# Side-chain replacements in a minibinder against Rickettsia mannose-1-phosphate guanylyltransferase

The starting design is a 70-residue minibinder that lays three helices against a helical surface of its target, mannose-1-phosphate guanylyltransferase from Rickettsia. All structures and binding effects described here are computed predictions, not experimental measurements.

Target sequence: MSKEKPCNLKQAKILFNTLLKAQLNPTSEYKIYEQVFLPIILKNLKSNVMQGNSEACYTLAKVYEVDFLTQPKDEYNSILLTLIGYKLGDTECKKIVESEPSKYTILEYTANNFIKNCAENREVCFDDAVLLAASPLSYRETISNSDVNGSGNYFDHSAYISDIPELLGNQH

Starting design: SAEDKLQDLLLLQIFKEIDKVRAADPGLTADEVGDILKNSGAVNKKIADMIDEFVEHGATEEELLAMVND

Modelled complex:
Amino acid sequence: MSKEKPCNLKQAKILFNTLLKAQLNPTSEYKIYEQVFLPIILKNLKSNVMQGNSEACYTLAKVYEVDFLTQPKDEYNSILLTLIGYKLGDTECKKIVESEPSKYTILEYTANNFIKNCAENREVCFDDAVLLAASPLSYRETISNSDVNGSGNYFDHSAYISDIPELLGNQH
Amino acid sequence: SAEDKLQDLLLLQIFKEIDKVRAADPGLTADEVGDILKNSGAVNKKIADMIDEFVEHGATEEELLAMVND
Repeated sequence: MSKEKPCNLKQAKILFNTLLKAQLNPTSEYKIYEQVFLPIILKNLKSNVMQGNSEACYTLAKVYEVDFLTQPKDEYNSILLTLIGYKLGDTECKKIVESEPSKYTILEYTANNFIKNCAENREVCFDDAVLLAASPLSYRETISNSDVNGSGNYFDHSAYISDIPELLGNQH
Repeated sequence: SAEDKLQDLLLLQIFKEIDKVRAADPGLTADEVGDILKNSGAVNKKIADMIDEFVEHGATEEELLAMVND
């Protein structure tokens, strides 16, 4: 059974743009919108990202660039998803990353781990997949499983691991 | 643009469903209205159908408005 949801991505994208437009109206029913539609939008976008859809990476990055309903701006996930989308071939992500490479490539190893874990069809939710991709266990597991000892991709970068909780922005 | 008009009609549909729930029980809080709409699923199905008609069949503004008024 295919897990691809092209209609779900298009629906989530149109709903996101619709409710972002509605946030500009003073009569908007934000409370109801966030209760009914925000979970649907996030679930569909996150599912499509987990399936390797590069357009979904771009769209979800845009969600994290703003305060959208009760989903606060999330700079870390915006940067990470833009880089993942770039690596998966999204044209808009490519323009963004190439305009400011150092801003995005700081998350190179996390993005690579995320893509590898998704390609191996791991059955975890999006939030856990992001944490797993950034964790020391995920980093070590990626090196061990690949049998890639001479590529130089393994780094003893405890600073990456220790910095990632601070970059999440959710601690405060 | 055609997508801008779709967005306006989607908001109109959402507003209609909210008003319908509030007309049936004017004392509901926003949370209670949201619970009713979430549990019924009818607004989500209608929204999905309108989007699909626009994307898959090129539905016009008039056709989408007819769906709202249906």

Binder helix 1 runs from target Ile14 past Thr18 and Ala22 to Ile32, Tyr33 and Phe37, with salt bridges from binder Asp8 to target Lys21 and binder Arg22 to target Glu29. Helix 2 meets target Lys31, Ile32 and Gln35, while helix 3 covers target Lys10, Gln11, Ile14 and Phe37. Each step modifies the best design so far, called the incumbent.

## Step 1

Binder glutamate 3 changes to aspartate and aspartate 35 to glutamate. Glu3 grazes target Ile14 and Asn17; Asp35 hydrogen-bonds to target Gln35. Following these replacements, the binder is predicted to bind less tightly, and both are discarded. Glu35 keeps the hydrogen bond, but Asp3 has no lasting contact and binder Asp4 loses its backbone hydrogen bond to target Lys21, suggesting a loosened start to helix 1.

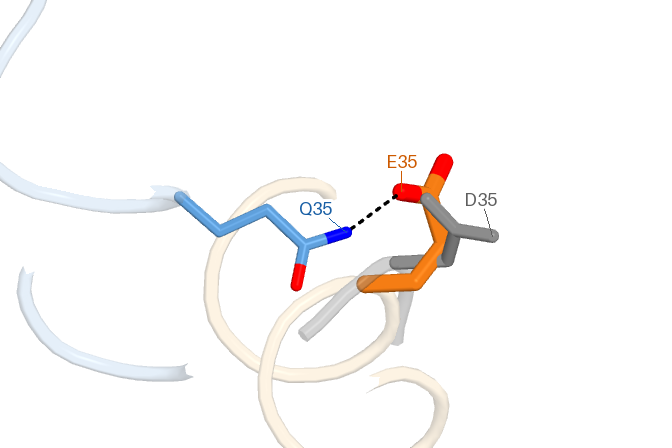
Aspartate 35 to glutamate beside target Gln35, with the old side chain gray, the new one orange and target residues blue. These views use one predicted model apiece and draw its polar contacts as dashes; the text follows the consensus of the predictions, so the two can differ.

## Step 2

Binder aspartate 4, which makes a backbone hydrogen bond to target Lys21, changes to tryptophan, and alanine 48, brushing target Gln11, to asparagine. Built from the incumbent, this variant is the weaker predicted binder and is dropped. Trp4 keeps the bond and lies against Lys21, and Asn48 meets Gln11, but binder Ala30 leaves target Lys31. The contacts do not clearly explain the decline.

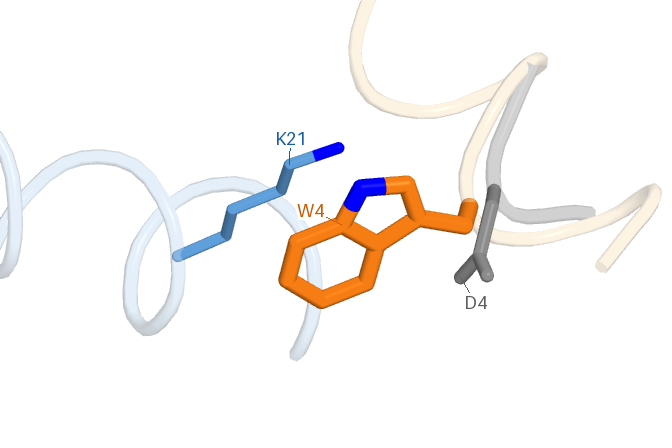
Aspartate 4 to tryptophan beside target Lys21.

## Step 3

Binder phenylalanine 15, with no stable target contact, changes to lysine, and alanine 48, at the edge of target Gln11, to leucine. Set against the incumbent, the variant is a stronger binder in the model and replaces it. Leu48 reaches target Lys5, Cys7 and Gln11, and binder Ile51 gains target Leu15. Fuller packing along helix 3 may be responsible, although Lys15 could contribute despite lacking a steady partner.

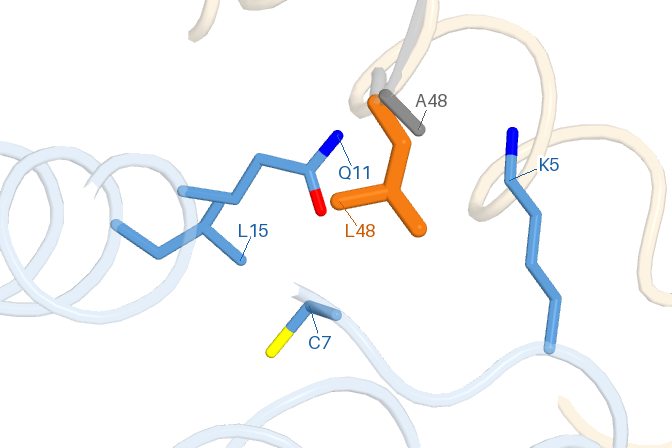
Alanine 48 to leucine among target Lys5, Cys7, Gln11 and Leu15.

## Step 4

Binder leucine 10, resting on target Thr18, changes to lysine, and isoleucine 47, against target Phe37, to phenylalanine. The variant is expected to associate far less readily, so the incumbent stays. No reliable bound arrangement emerges. A charge in a largely nonpolar region or crowding by the new ring could be the cause.

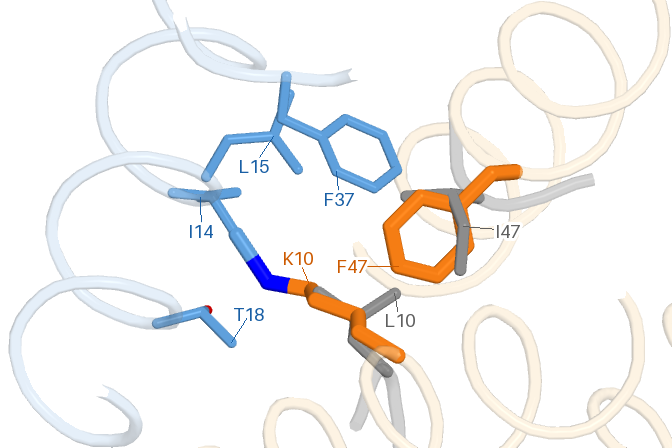
Isoleucine 47 to phenylalanine and leucine 10 to lysine near target Ile14, Leu15, Thr18 and Phe37.

## Step 5

Binder lysine 38, touching target Met1, changes to isoleucine, and aspartate 70, a loop residue without steady target contact, to serine. Predicted binding is enhanced in this mutant, and both replacements are carried forward. Ile38 settles against target Gln35 and binder Lys15 meets target Glu29, while Ser70 stays free. Some contacts lapse, including the hydrogen bond from binder Asp35 to Gln35, so uncharged packing there may be an adequate substitute.

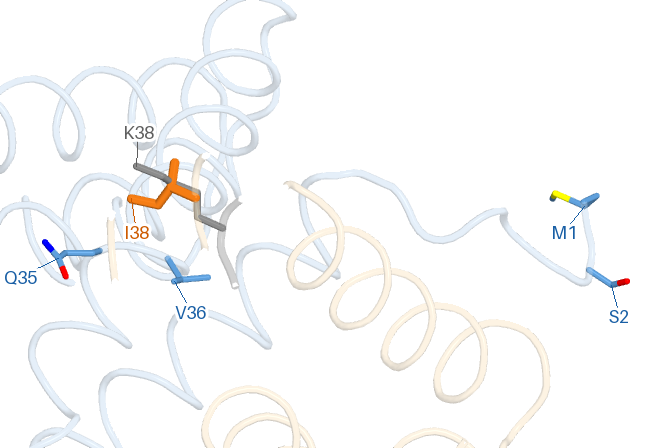
Lysine 38 to isoleucine with target Met1, Ser2, Gln35 and Val36.

## Step 6

Binder leucine 11 changes to methionine and isoleucine 18 to leucine. The former contacts target Thr18, Ala22 and Tyr33, the latter target Glu29, Ile32 and Tyr33. Incorporating both is predicted to leave affinity about the same, and the incumbent remains. Met11 keeps its partners, whereas Leu18 retains only Ile32 and binder Arg22 loses its salt bridge. These positions apparently tolerate similarly sized hydrophobic residues.

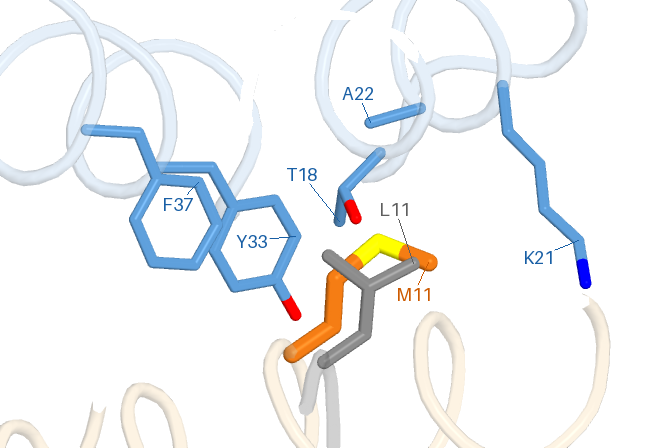
Leucine 11 to methionine among target Thr18, Lys21, Ala22, Tyr33 and Phe37.

## Step 7

Binder glycine 34, skimming target Ile32 and Gln35, changes to threonine, and isoleucine 38, on Gln35, to tyrosine. Following these replacements, the binder is expected to bind about as tightly as the incumbent, which is retained. Thr34 hydrogen-bonds to Gln35, and Tyr38 to the backbone of target Gln35 and Val36, while the binder's Arg22 salt bridge disappears. The added bonds may only repay the cost of stripping water from polar groups.

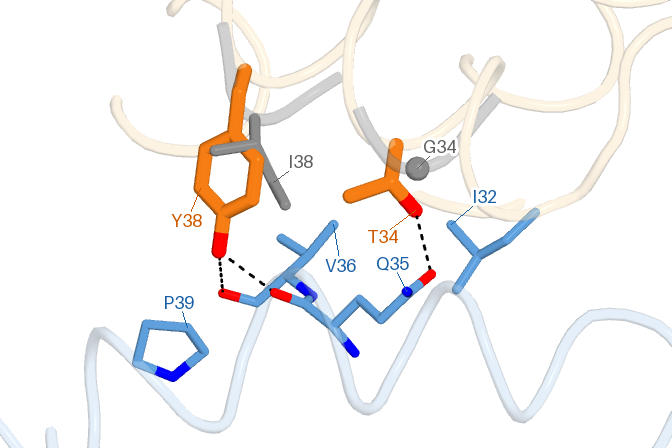
Isoleucine 38 to tyrosine and glycine 34 to threonine near target Ile32, Gln35, Val36 and Pro39.

## Step 8

Binder aspartate 4 changes to serine, isoleucine 38 to methionine and leucine 48 to threonine. The old residues contact target Lys21, Gln35 and Gln11, respectively. Built from the incumbent, this variant is the stronger predicted binder and succeeds it. All three partners are kept, Ser4 adds a hydrogen bond to Lys21, and binder Ile47 gains target Leu15, though binder Arg22 loses its salt bridge. Helix 3 may sit better, but no single replacement can be credited.

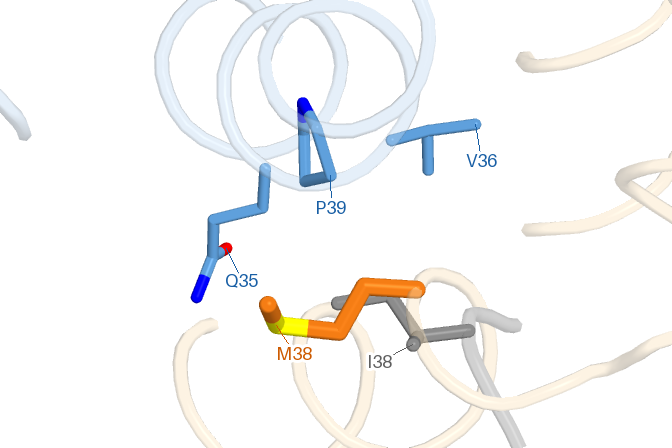
Isoleucine 38 to methionine beside target Gln35, Val36 and Pro39.

## Step 9

Binder glutamine 7, nestled against target Asn17, Thr18 and Lys21, changes to phenylalanine, and glutamate 56, just reaching target Cys7, to lysine. Set against the incumbent, the variant is predicted to be a far weaker binder and is rejected. Its placement on the target is uncertain. A rigid ring may fit poorly among the polar neighbours of position 7, though the charge reversal could also matter.

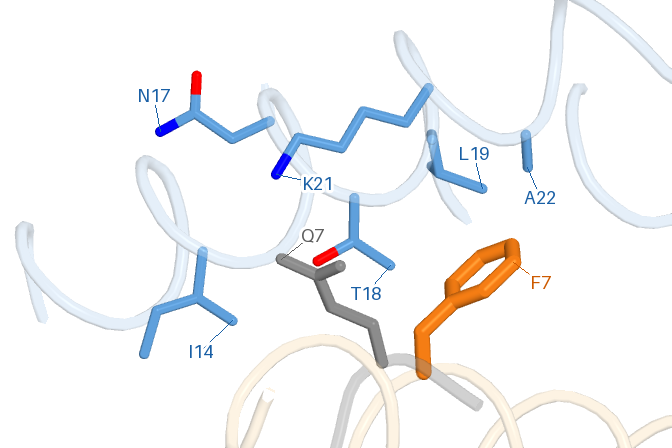
Glutamine 7 to phenylalanine near target Ile14, Asn17, Thr18 and Lys21.

## Step 10

Binder serine 4, hydrogen-bonded to target Lys21, reverts to aspartate, and glutamate 56, grazing target Cys7, changes to aspartate. The variant is modelled to associate about as readily as the incumbent, which stays. Asp4 keeps only the backbone hydrogen bond, and Asp56 has no stable contact. This suggests that the extra serine bond is not the main source of the gain in step 8.

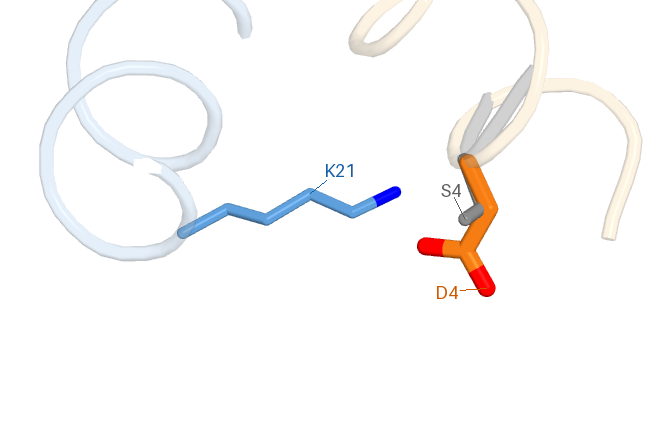
Serine 4 to aspartate beside target Lys21.

## Step 11

Binder glutamate 3 changes to glycine, aspartate 8 to asparagine and isoleucine 47 to alanine. Glu3 lies on target Ile14, Asp8 pairs with target Lys21, and Ile47 spans target Leu15 and Phe37. Predicted binding is greatly diminished, and the mutant is discarded. Gly3 and Asn8 lose steady contact, Ala47 reaches only Phe37, and binder Ser4 releases Lys21. Lost charge pairing, thinner packing and glycine's poor helix propensity may all contribute.

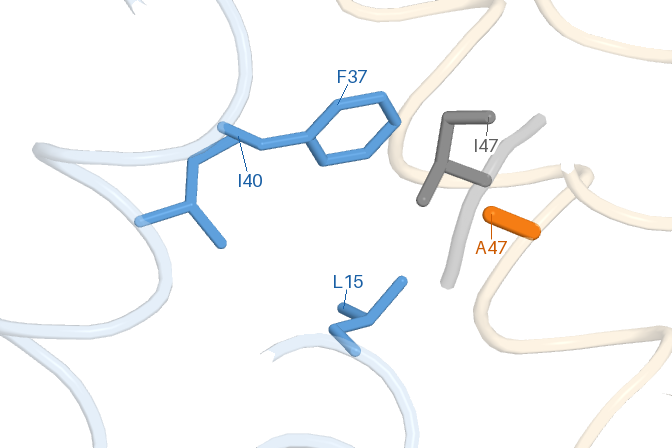
Isoleucine 47 to alanine among target Leu15, Phe37 and Ile40.

## Step 12

Binder aspartate 8, the salt-bridge partner of target Lys21, changes to isoleucine, and valine 33, against target Ile32, to alanine. Incorporating both is predicted to reduce affinity sharply, so neither is kept. The model finds no dependable binding mode. Isoleucine cannot pair with a charge and alanine offers less nonpolar surface, so two separate supports are plausibly weakened.

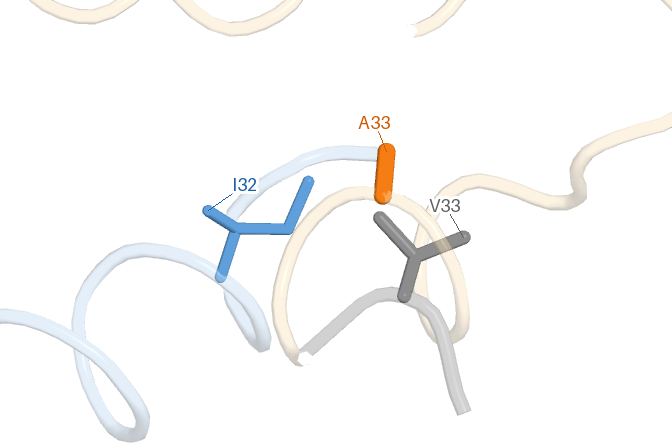
Valine 33 to alanine beside target Ile32.

## Step 13

Binder leucine 10 changes to tyrosine, isoleucine 14 to leucine and alanine 30 to isoleucine. Binder Ile14 sits against target Tyr33, Val36 and Phe37; Leu10 only skirts target Ile14, Leu15, Thr18 and Phe37, and Ala30 brushes target Ile32 and Gln35. Following these replacements, the binder is predicted to bind far less tightly, and the incumbent stands. The variant cannot be placed reliably, perhaps because lightly contacting positions have little room for larger residues.

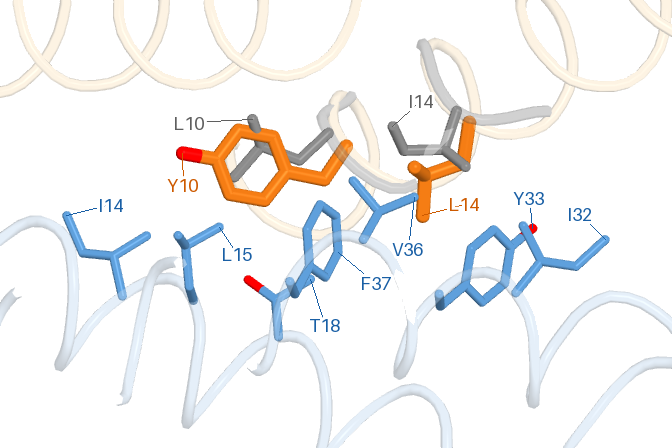
Isoleucine 14 to leucine and leucine 10 to tyrosine, overlaid on the earlier design's pose, near target Leu15, Thr18, Tyr33, Val36 and Phe37.

## Step 14

Binder isoleucine 51, packed against target Gln11, Ile14 and Leu15, changes to lysine, and glutamate 56, bordering target Cys7, to alanine. Built from the incumbent, this variant is by far the weaker predicted binder and is dropped. The binder shifts: Lys51 keeps only target Ile14, Ala56 has no steady partner, and helix 1 loses contacts with target Ile14, Thr18 and Tyr33. A charge probably suits this hydrophobic patch poorly.

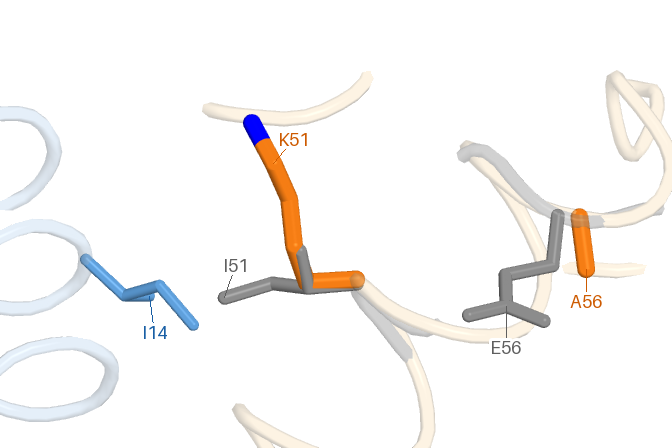
Isoleucine 51 to lysine and glutamate 56 to alanine with target Ile14, the earlier binder overlaid on the variant's pose.

## Step 15

Binder aspartate 8, paired with target Lys21, changes to glutamine, and valine 43, lightly touching target Val36, to phenylalanine. Set against the incumbent, the variant is a far weaker binder in the model and is rejected. No trustworthy complex is obtained. Every variant lacking the Asp8 charge has fared badly, which implicates the salt bridge, although each carries other replacements, here a bulky ring.

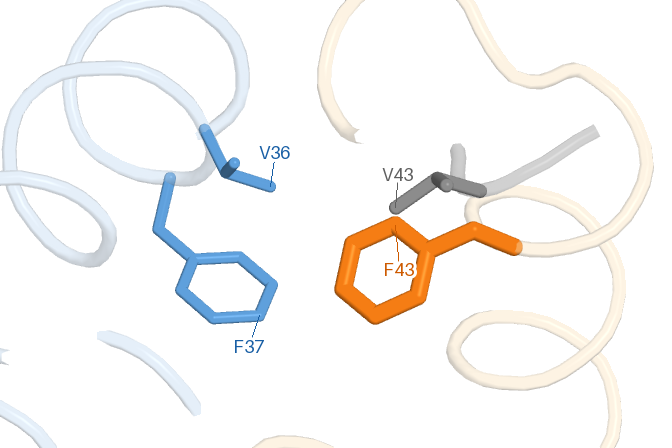
Valine 43 to phenylalanine beside target Val36 and Phe37.

## Step 16

Binder isoleucine 18, on target Glu29 and Ile32, changes to leucine, and methionine 38, on target Gln35, to histidine. The variant is expected to associate about as readily as the incumbent, which remains. Leu18 keeps both partners, His38 moves to target Pro39, and binder Arg22 regains its salt bridge to Glu29. That bridge comes and goes without tracking the outcomes, so it appears dispensable.

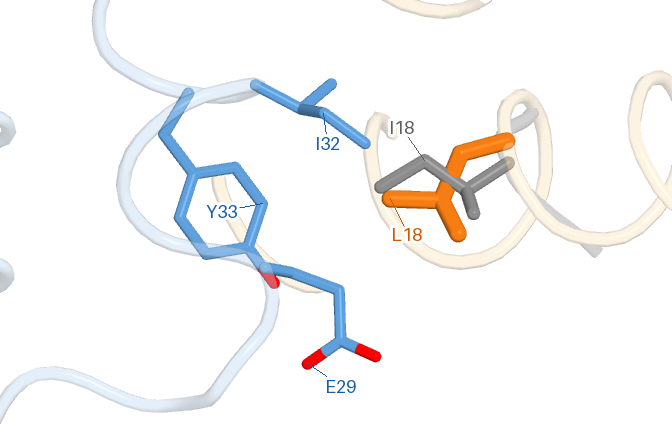
Isoleucine 18 to leucine among target Glu29, Ile32 and Tyr33.

## Step 17

Binder isoleucine 51, covering target Gln11, Ile14 and Leu15, changes to tyrosine, and glutamate 56, at the fringe of target Cys7, to methionine. Predicted binding is diminished, and the mutant is set aside. Tyr51 trades Leu15 for target Lys10, Met56 makes no lasting contact, and binder Thr48 and Asp52 both lose Gln11. The larger ring may lift its neighbours off the target.

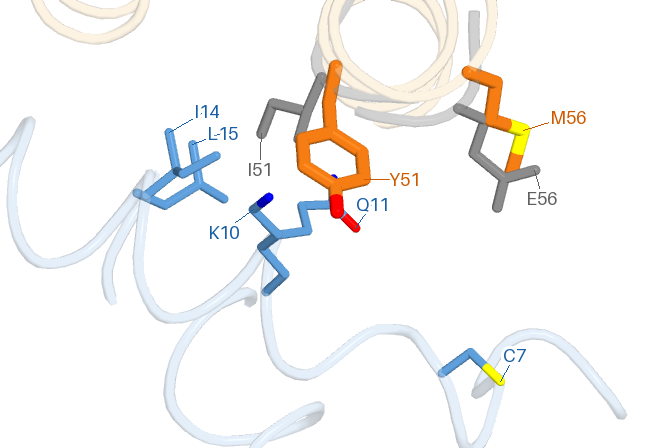
Isoleucine 51 to tyrosine and glutamate 56 to methionine near target Cys7, Lys10, Gln11, Ile14 and Leu15.

## Step 18

Binder methionine 38, against target Gln35, changes to lysine, and threonine 48, against target Gln11, to alanine. Incorporating these two starting residues is predicted to reduce affinity greatly, and the incumbent is kept. Lys38 contacts target Gln35 and Val36, but Ala48 scarcely reaches Gln11, and binder Asn44 and Ile47 lose target Ile40 and Phe37, respectively. Looser seating of helix 3 is a plausible cause.

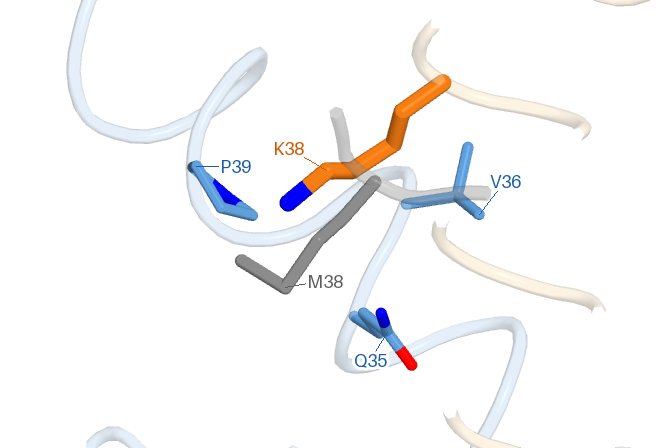
Methionine 38 to lysine beside target Gln35, Val36 and Pro39.

## The final design and what the target favors

The best design is that of step 8, predicted to bind far better than the start, with a confidently modelled interface. It differs from the start by Ser4, Lys15, Met38, Thr48 and Ser70.

Final design: SAESKLQDLLLLQIKKEIDKVRAADPGLTADEVGDILMNSGAVNKKITDMIDEFVEHGATEEELLAMVNS

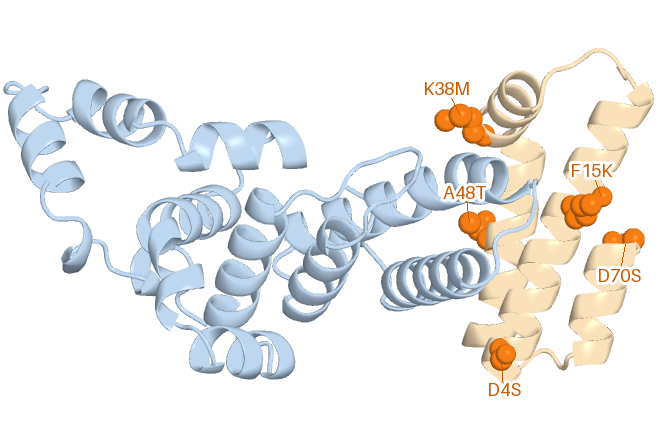
The final complex, with the target pale blue, the binder pale orange and side chains that differ from the start as orange spheres.

Because the replacements come in groups, preferences at single positions are inferences. The predictions favor an aliphatic binder face: Leu11 and Ile14 around target Tyr33, Ile18 and Val33 on target Ile32, and Ile47 and Ile51 over target Leu15. Methionine at 11 and leucine at 18 appear tolerated.

Around that face, they favor binder Asp8 opposite target Lys21, Gln7 beside target Asn17 and Thr18, an uncharged residue at 38 near target Gln35, and threonine or leucine at 48 against target Gln11. Binder Lys15 and Asp31 form salt bridges with target Glu29 and Lys31, respectively.

The predictions disfavor variants that neutralize binder position 8, put lysine at 10, 38 or 51, shrink 33, 47 or 48 to alanine, or introduce aromatic rings at 4, 7, 10, 43, 47 or 51. Extra hydrogen bonds at the rim bring little predicted benefit compared with preserving the close nonpolar fit and the charge pair at target Lys21.